# Substitutions in an antibody Fv modelled against a CENP-V/GFA domain protein

The target was a CENP-V/GFA domain-containing protein from Pseudomonadota, possibly a single domain of it, with the sequence: MKNTGACHCGQVKFETELAPMLVFQCNCSSCRRYTGSMGCRALYASDEVEWTGAVSEYTYQGGSGGNIYTQSCPNCHTSAYATMDFMEGVCVIPIGMFDDPHPLVPKLEIWTDSKLSWLKDDGCIENSVPDSGVQERLMELLESLENR

The starting antibody Fv had the sequence: VH: DVQLQESGPSLVKPSQTLSLTCSVTGDTSGIVLWSWIRKFPGNRLEYMGFVNYDDHKYYNPSLKSRISITRDTSKNQYYLDLNSVTTEDTATYYCANSADEYWGQGTLVTVSA VL: DIVLTQSPATLSVTPGNSVSLSCRASQSVLNNLHWYQQKSHESPRLLIKYASKSGSGIPSRFSGSGSGTDFTLSINSVETEDFGMYFCQQLFSDPRTFGGGTKLEIK

All structures and outcomes were computed, and none was measured experimentally. Binder residues are marked HC (heavy chain) or LC (light chain) and numbered sequentially along each chain; unmarked residues belong to the target.

The site combined a polar surface, formed by S29, S30, Q61–G66 and the neighbourhood of W111, with the D85–E88 loop and a helix bearing V134, Q135 and L138. In the starting model, the HC loops mainly made hydrogen bonds to the polar surface, while the LC loops lay against the D85–E88 loop and the helix. Each variant was built on, and compared with, the best design so far, termed the template.

## 1. HC L33I/D54I

HC L33I/D54I ranked far lower than the starting design and gave no reliable bound model. HC L33 had only grazed S64 and G65, whereas HC D54 had hydrogen-bonded to S29, its backbone and S114. Isoleucine has no polar side-chain atoms to serve these serines, making HC D54I the likelier cause, although the substitutions were not separated.

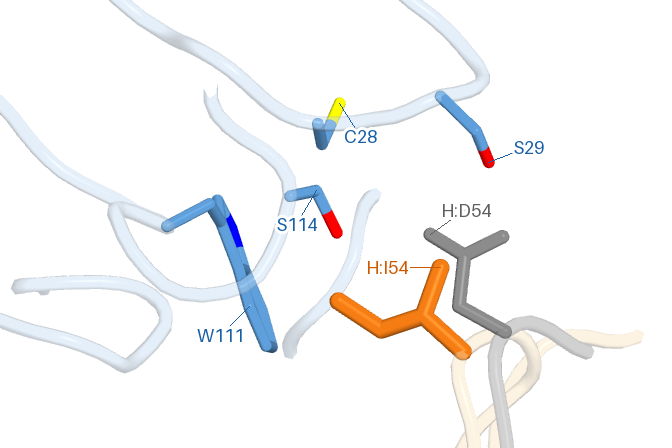
HC D54I beside target C28, S29, W111 and S114, with the old side chain gray, the new one orange and target residues blue. Dashes in these pictures mark polar contacts in a single prediction; only those that persist from model to model count as bonds in the text.

## 2. HC H56Y with LC S52K

HC H56Y with LC S52K was predicted to improve binding. HC H56 had rested on W111 and hydrogen-bonded to D113. The tyrosine gave up that bond but spread across W111, P130 and D131, a plausible benefit of a larger ring beside tryptophan and proline. LC position 52 made no persistent contact before or after.

Elsewhere, HC D54 settled against S29 and LC F92 exchanged F86 for Q135, while HC V32 lost its backbone bond to Q61 and LC L30 left M87. Both substitutions entered the template.

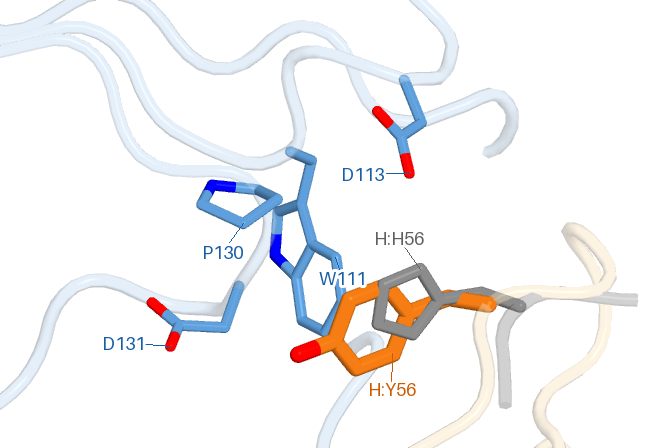
HC H56Y with target W111, D113, P130 and D131.

## 3. HC L33N with LC F92K

The combination of HC L33N and LC F92K came out far behind in the prediction, with no dependable pose. HC L33 had lain against S64, and LC F92 against V134, Q135 and L138. A charged lysine would probably suit this largely nonpolar helix face poorly, but replacing the HC leucine with a polar amide may also have contributed.

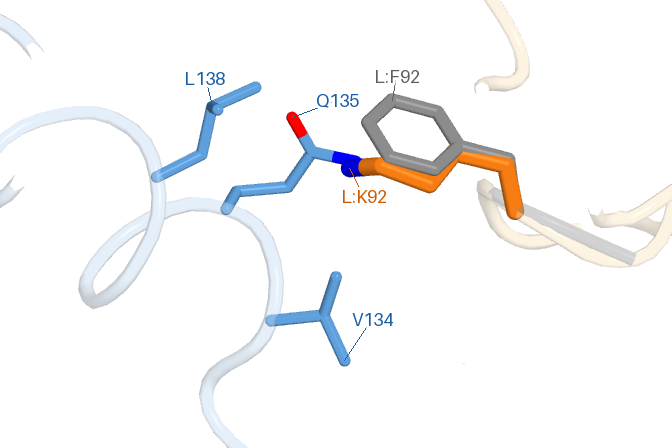
LC F92K, laid onto the earlier design's pose, with target V134, Q135 and L138.

## 4. LC L30K/S93T

LC L30K/S93T also ranked far lower, and the Fv could not be placed with confidence. In the template, LC L30 had merely brushed F86, and LC S93 had brushed Q135. Such marginal contacts did not explain so large an effect.

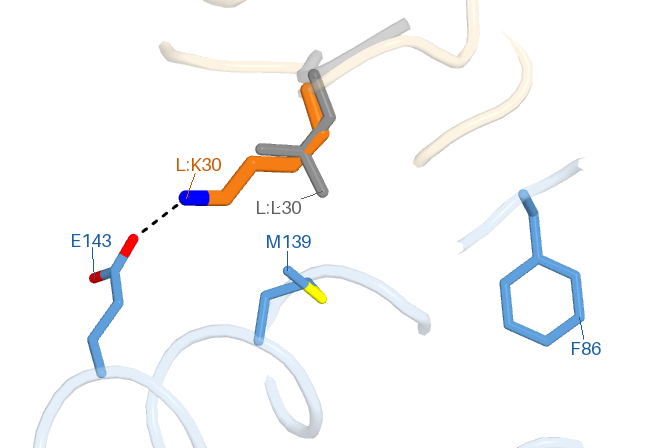
LC L30K with target F86, M139 and E143.

## 5. HC Y53Q/Y58S

The prediction placed HC Y53Q/Y58S ahead of the template. HC Y53 had packed against S29, S30 and G63, whereas the glutamine hydrogen-bonded to both serines. A flexible amide that can donate and accept hydrogen bonds may suit these small polar residues better than a bulky ring. HC position 58 had no lasting target contact in either form, and HC S98 lost its bond to Q61. The pair was carried forward, with the individual contributions unresolved.

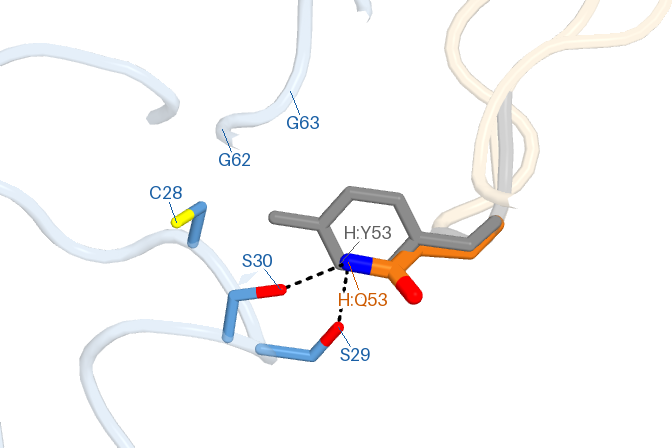
HC Y53Q among target C28, S29, S30, G62 and G63.

## 6. HC Y56F with LC Y50M

HC Y56F with LC Y50M was predicted to impair binding. Both replacements kept their partners: W111, P130 and D131 for HC F56, and D85 and F86 for LC M50. LC N31 gained contact with E88, while HC Q53 lost its bond to S29. The missing tyrosine hydroxyls or the lost LC ring might have mattered, but the largely unchanged contacts offered no clear explanation.

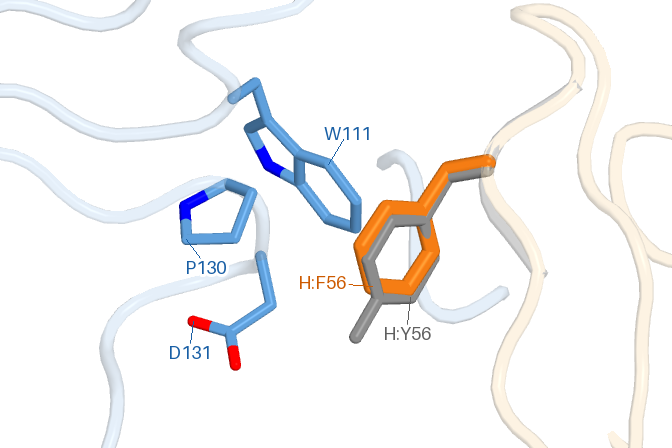
HC Y56F against target W111, P130 and D131.

## 7. HC D54S with LC N32T

HC D54S combined with LC N32T ranked far below the template and yielded no credible pose. HC D54 had bonded to S29 and S114, while LC N32 had packed on F86 and bonded to its backbone. Serine and threonine remain polar but have shorter reach, so either may have failed to preserve those bonds.

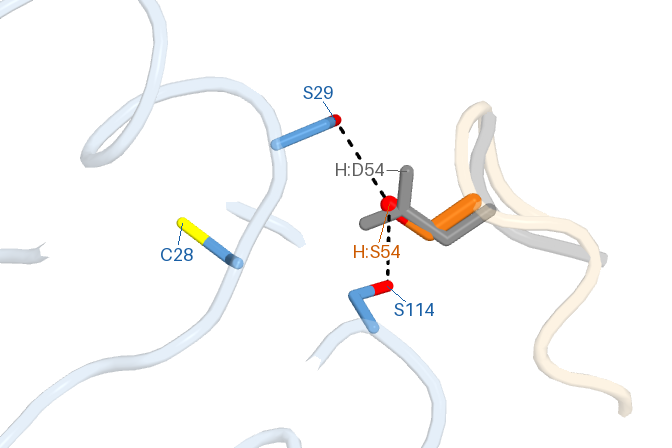
HC D54S near target C28, S29 and S114.

## 8. HC N52R/Y56I with LC Y50R

HC N52R/Y56I with LC Y50R was predicted to destabilize the complex. HC N52 had bonded to the G63 backbone, but the longer arginine lay on W111 instead. HC I56 touched D113 in place of the tyrosine's W111, P130 and D131. LC R50 retained D85 but not F86, and formed no salt bridge despite its charge.

HC Q53 also lost its bonds to S29 and S30, and HC D54 its bond to the S29 backbone. This disruption apparently outweighed gains between HC V32 and Q61, LC N31 and E88, and LC F92 and F86.

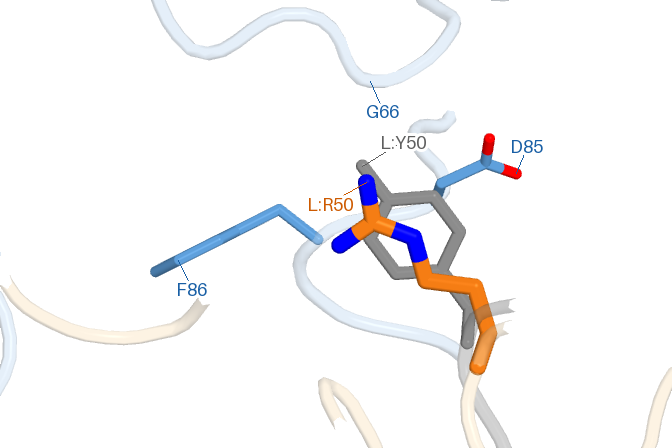
LC Y50R beside target G66, D85 and F86.

## 9. LC Y50V/K53L

With LC Y50V/K53L, the design fell far behind in the prediction. LC V50 still touched D85 and F86, as the tyrosine had, but LC L53 scarcely reached D85, with which the lysine had formed a salt bridge. Removing the acid's charged partner was a plausible cause, alongside the smaller surface of valine. A restored bond from HC S98 to Q61 and new packing of LC L91 on F86 did not compensate.

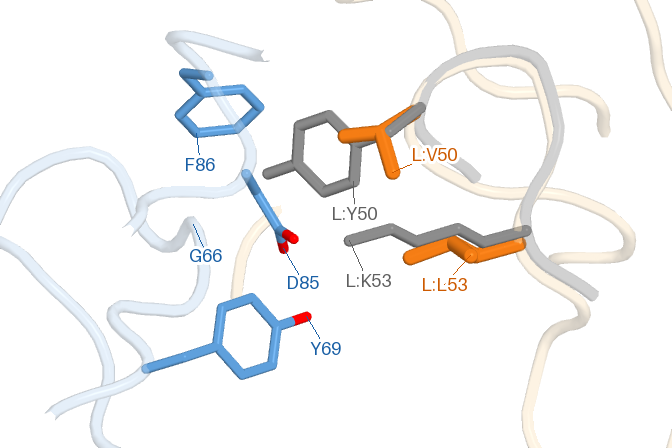
LC Y50V and K53L with target G66, Y69, D85 and F86.

## 10. LC N31R/Y50S

LC N31R/Y50S was predicted to impair binding severely. LC R31 formed a salt bridge with E88, replacing the asparagine's bond to the D85 backbone. LC S50 lost F86 and made only glancing contact with D85, and LC F92 lost Q135. The new charge pair was evidently insufficient, perhaps because serine left uncovered the part of the loop on which the tyrosine had rested.

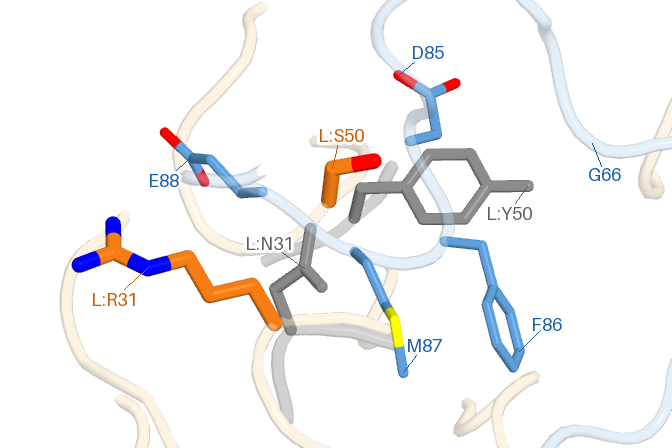
LC Y50S and N31R with target G66, D85, F86, M87 and E88.

## 11. HC T28S/V32T with LC L33V

HC T28S/V32T with LC L33V ranked higher than the template. HC V32 had simply packed against Q61. Threonine, similar in shape but bearing a hydroxyl, kept this packing and added hydrogen bonds to Q61 and the G62 backbone, including one through its own backbone. Neither HC position 28 nor LC position 33 made steady target contact before or after. HC V32T was thus the most visible explanation, though it was not tested alone. All three substitutions joined the template.

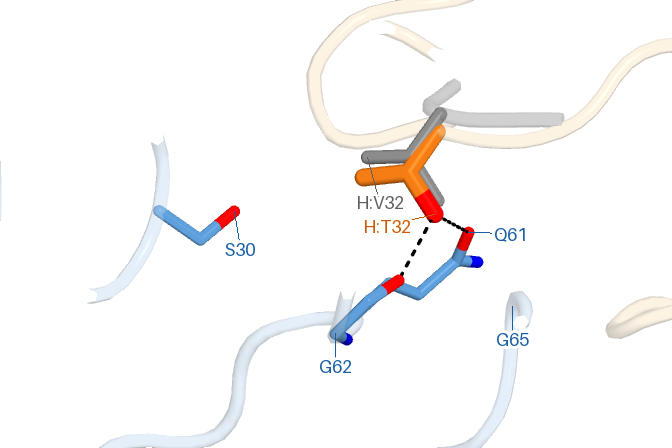
HC V32T with target S30, Q61, G62 and G65.

## 12. HC I31Y/Y56I

HC I31Y/Y56I came out behind in the prediction. HC position 31 only skimmed Q61 with either side chain. HC I56 retained W111 and reached D113 but lost P130 and D131, as in variant 8, suggesting that a branched aliphatic group could not span the patch covered by the ring. HC T32 also gained packing on G62 while losing a hydrogen bond to Q61.

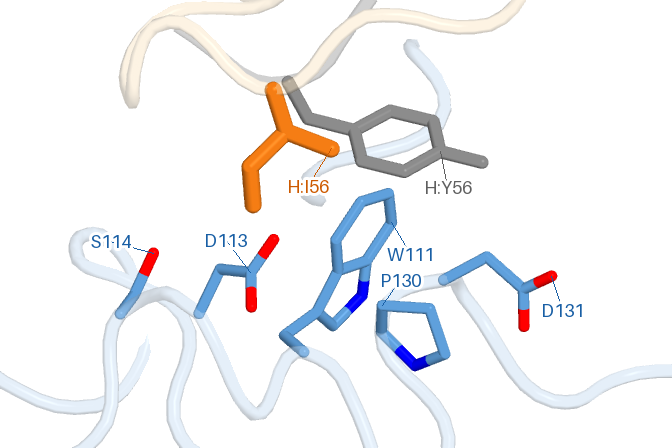
HC Y56I with target W111, D113, S114, P130 and D131.

## 13. LC L30F/F92I

LC L30F/F92I ranked about level with the template, which was retained. LC position 30 moved from M87 to L138 and L142, while LC I92 kept the phenylalanine's contacts with V134 and Q135 and added L138. The helix therefore seemed to accept different nonpolar shapes, at least in this pairing. By contrast, the variants with lysine at either position had ranked far lower.

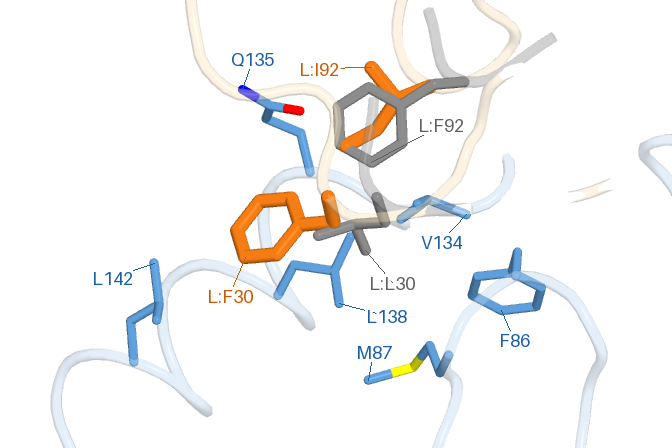
LC F92I and L30F with target F86, M87, V134, Q135, L138 and L142.

## 14. HC D54H with LC L30W/S93L

HC D54H with LC L30W/S93L was predicted to destabilize the complex. HC H54 kept the bonds to S29 and packed against C28 and W111, but no longer engaged S114. LC W30 left M87 for L138 and L141, and LC L93 stayed as marginal to Q135 as the serine had been.

LC Y50 gained G66 and LC F92 gained L138, whereas HC L33 lost G65 and HC Q53 lost its bond to S30. The extra packing may have been a poor exchange for the bonds to S30 and S114.

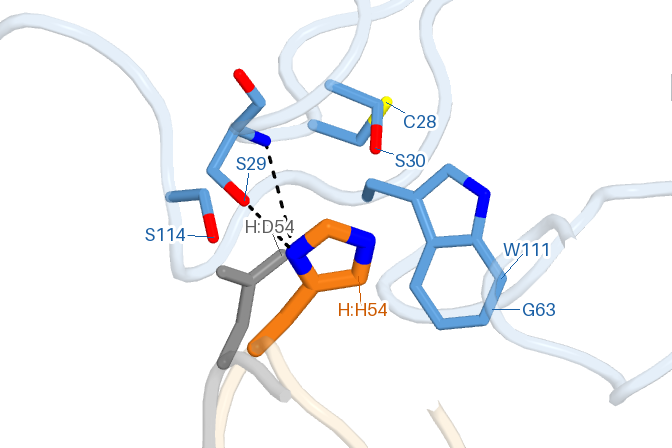
HC D54H with target C28, S29, S30, G63, W111 and S114.

## 15. HC N52Y with LC Y50S

HC N52Y with LC Y50S ranked far lower and produced no trustworthy bound arrangement. The substitutions removed the asparagine that bonded to the G63 backbone and the ring that covered D85 and F86. A large residue at HC position 52 and serine at LC position 50 had each appeared in an earlier unfavorable variant, so either could have been responsible.

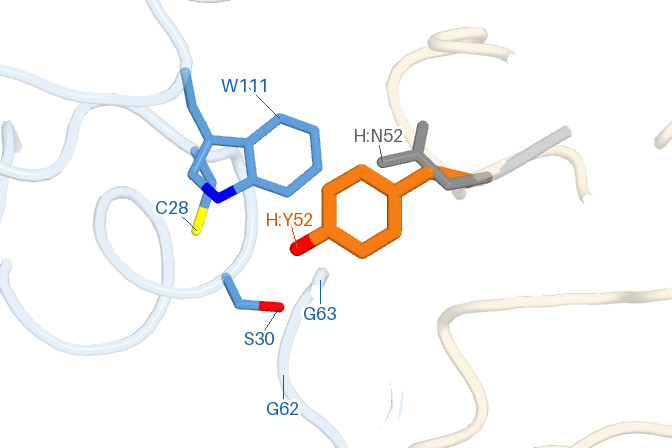
HC N52Y near target C28, S30, G62, G63 and W111.

## The final design and the preferences of the target

The best design was variant 11, which carried HC T28S/V32T/Y53Q/H56Y/Y58S and LC L33V/S52K. It ranked far higher than the start, and its predicted interface was of moderate confidence. Its sequence was: VH: DVQLQESGPSLVKPSQTLSLTCSVTGDSSGITLWSWIRKFPGNRLEYMGFVNQDDYKSYNPSLKSRISITRDTSKNQYYLDLNSVTTEDTATYYCANSADEYWGQGTLVTVSA VL: DIVLTQSPATLSVTPGNSVSLSCRASQSVLNNVHWYQQKSHESPRLLIKYAKKSGSGIPSRFSGSGSGTDFTLSINSVETEDFGMYFCQQLFSDPRTFGGGTKLEIK

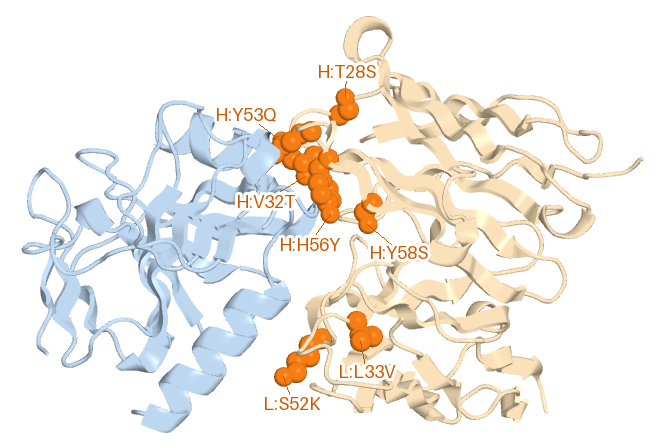
The whole final complex, with the target pale blue, the binder pale orange and side chains that differ from the start shown as orange spheres.

Because substitutions were always combined, preferences at single positions remained inferences. On the polar surface, the predictions favored compact hydrogen-bonding side chains: HC T32 for Q61 and G62, HC N52 for the G63 backbone, HC Q53 for S30, and HC D54 for S29 and S114. HC L33 packed against S64 and G65, and LC R96, never varied, bonded to the S64 backbone. Beside this network, tyrosine was preferred at HC position 56, where it spanned W111, P130 and D131.

At the D85–E88 loop, the predictions favored LC Y50 over D85 and F86, with LC N31 and LC N32 bonding to the backbone. Positive charge complemented the acids: LC K53 paired with D85, and LC K52, which had no steady contact when introduced, paired with E88 in the final model. Nonpolar residues suited LC position 30, near M87, and LC position 92, on the helix.

The predictions argued against lysine at those two nonpolar positions, bulky residues at HC position 52, and replacement of HC L33, HC D54, HC Y56, LC Y50 or LC K53. Above all, they favored keeping the hydrogen-bond network and both tyrosines intact, since added packing or a new salt bridge did not rescue variants that disturbed them.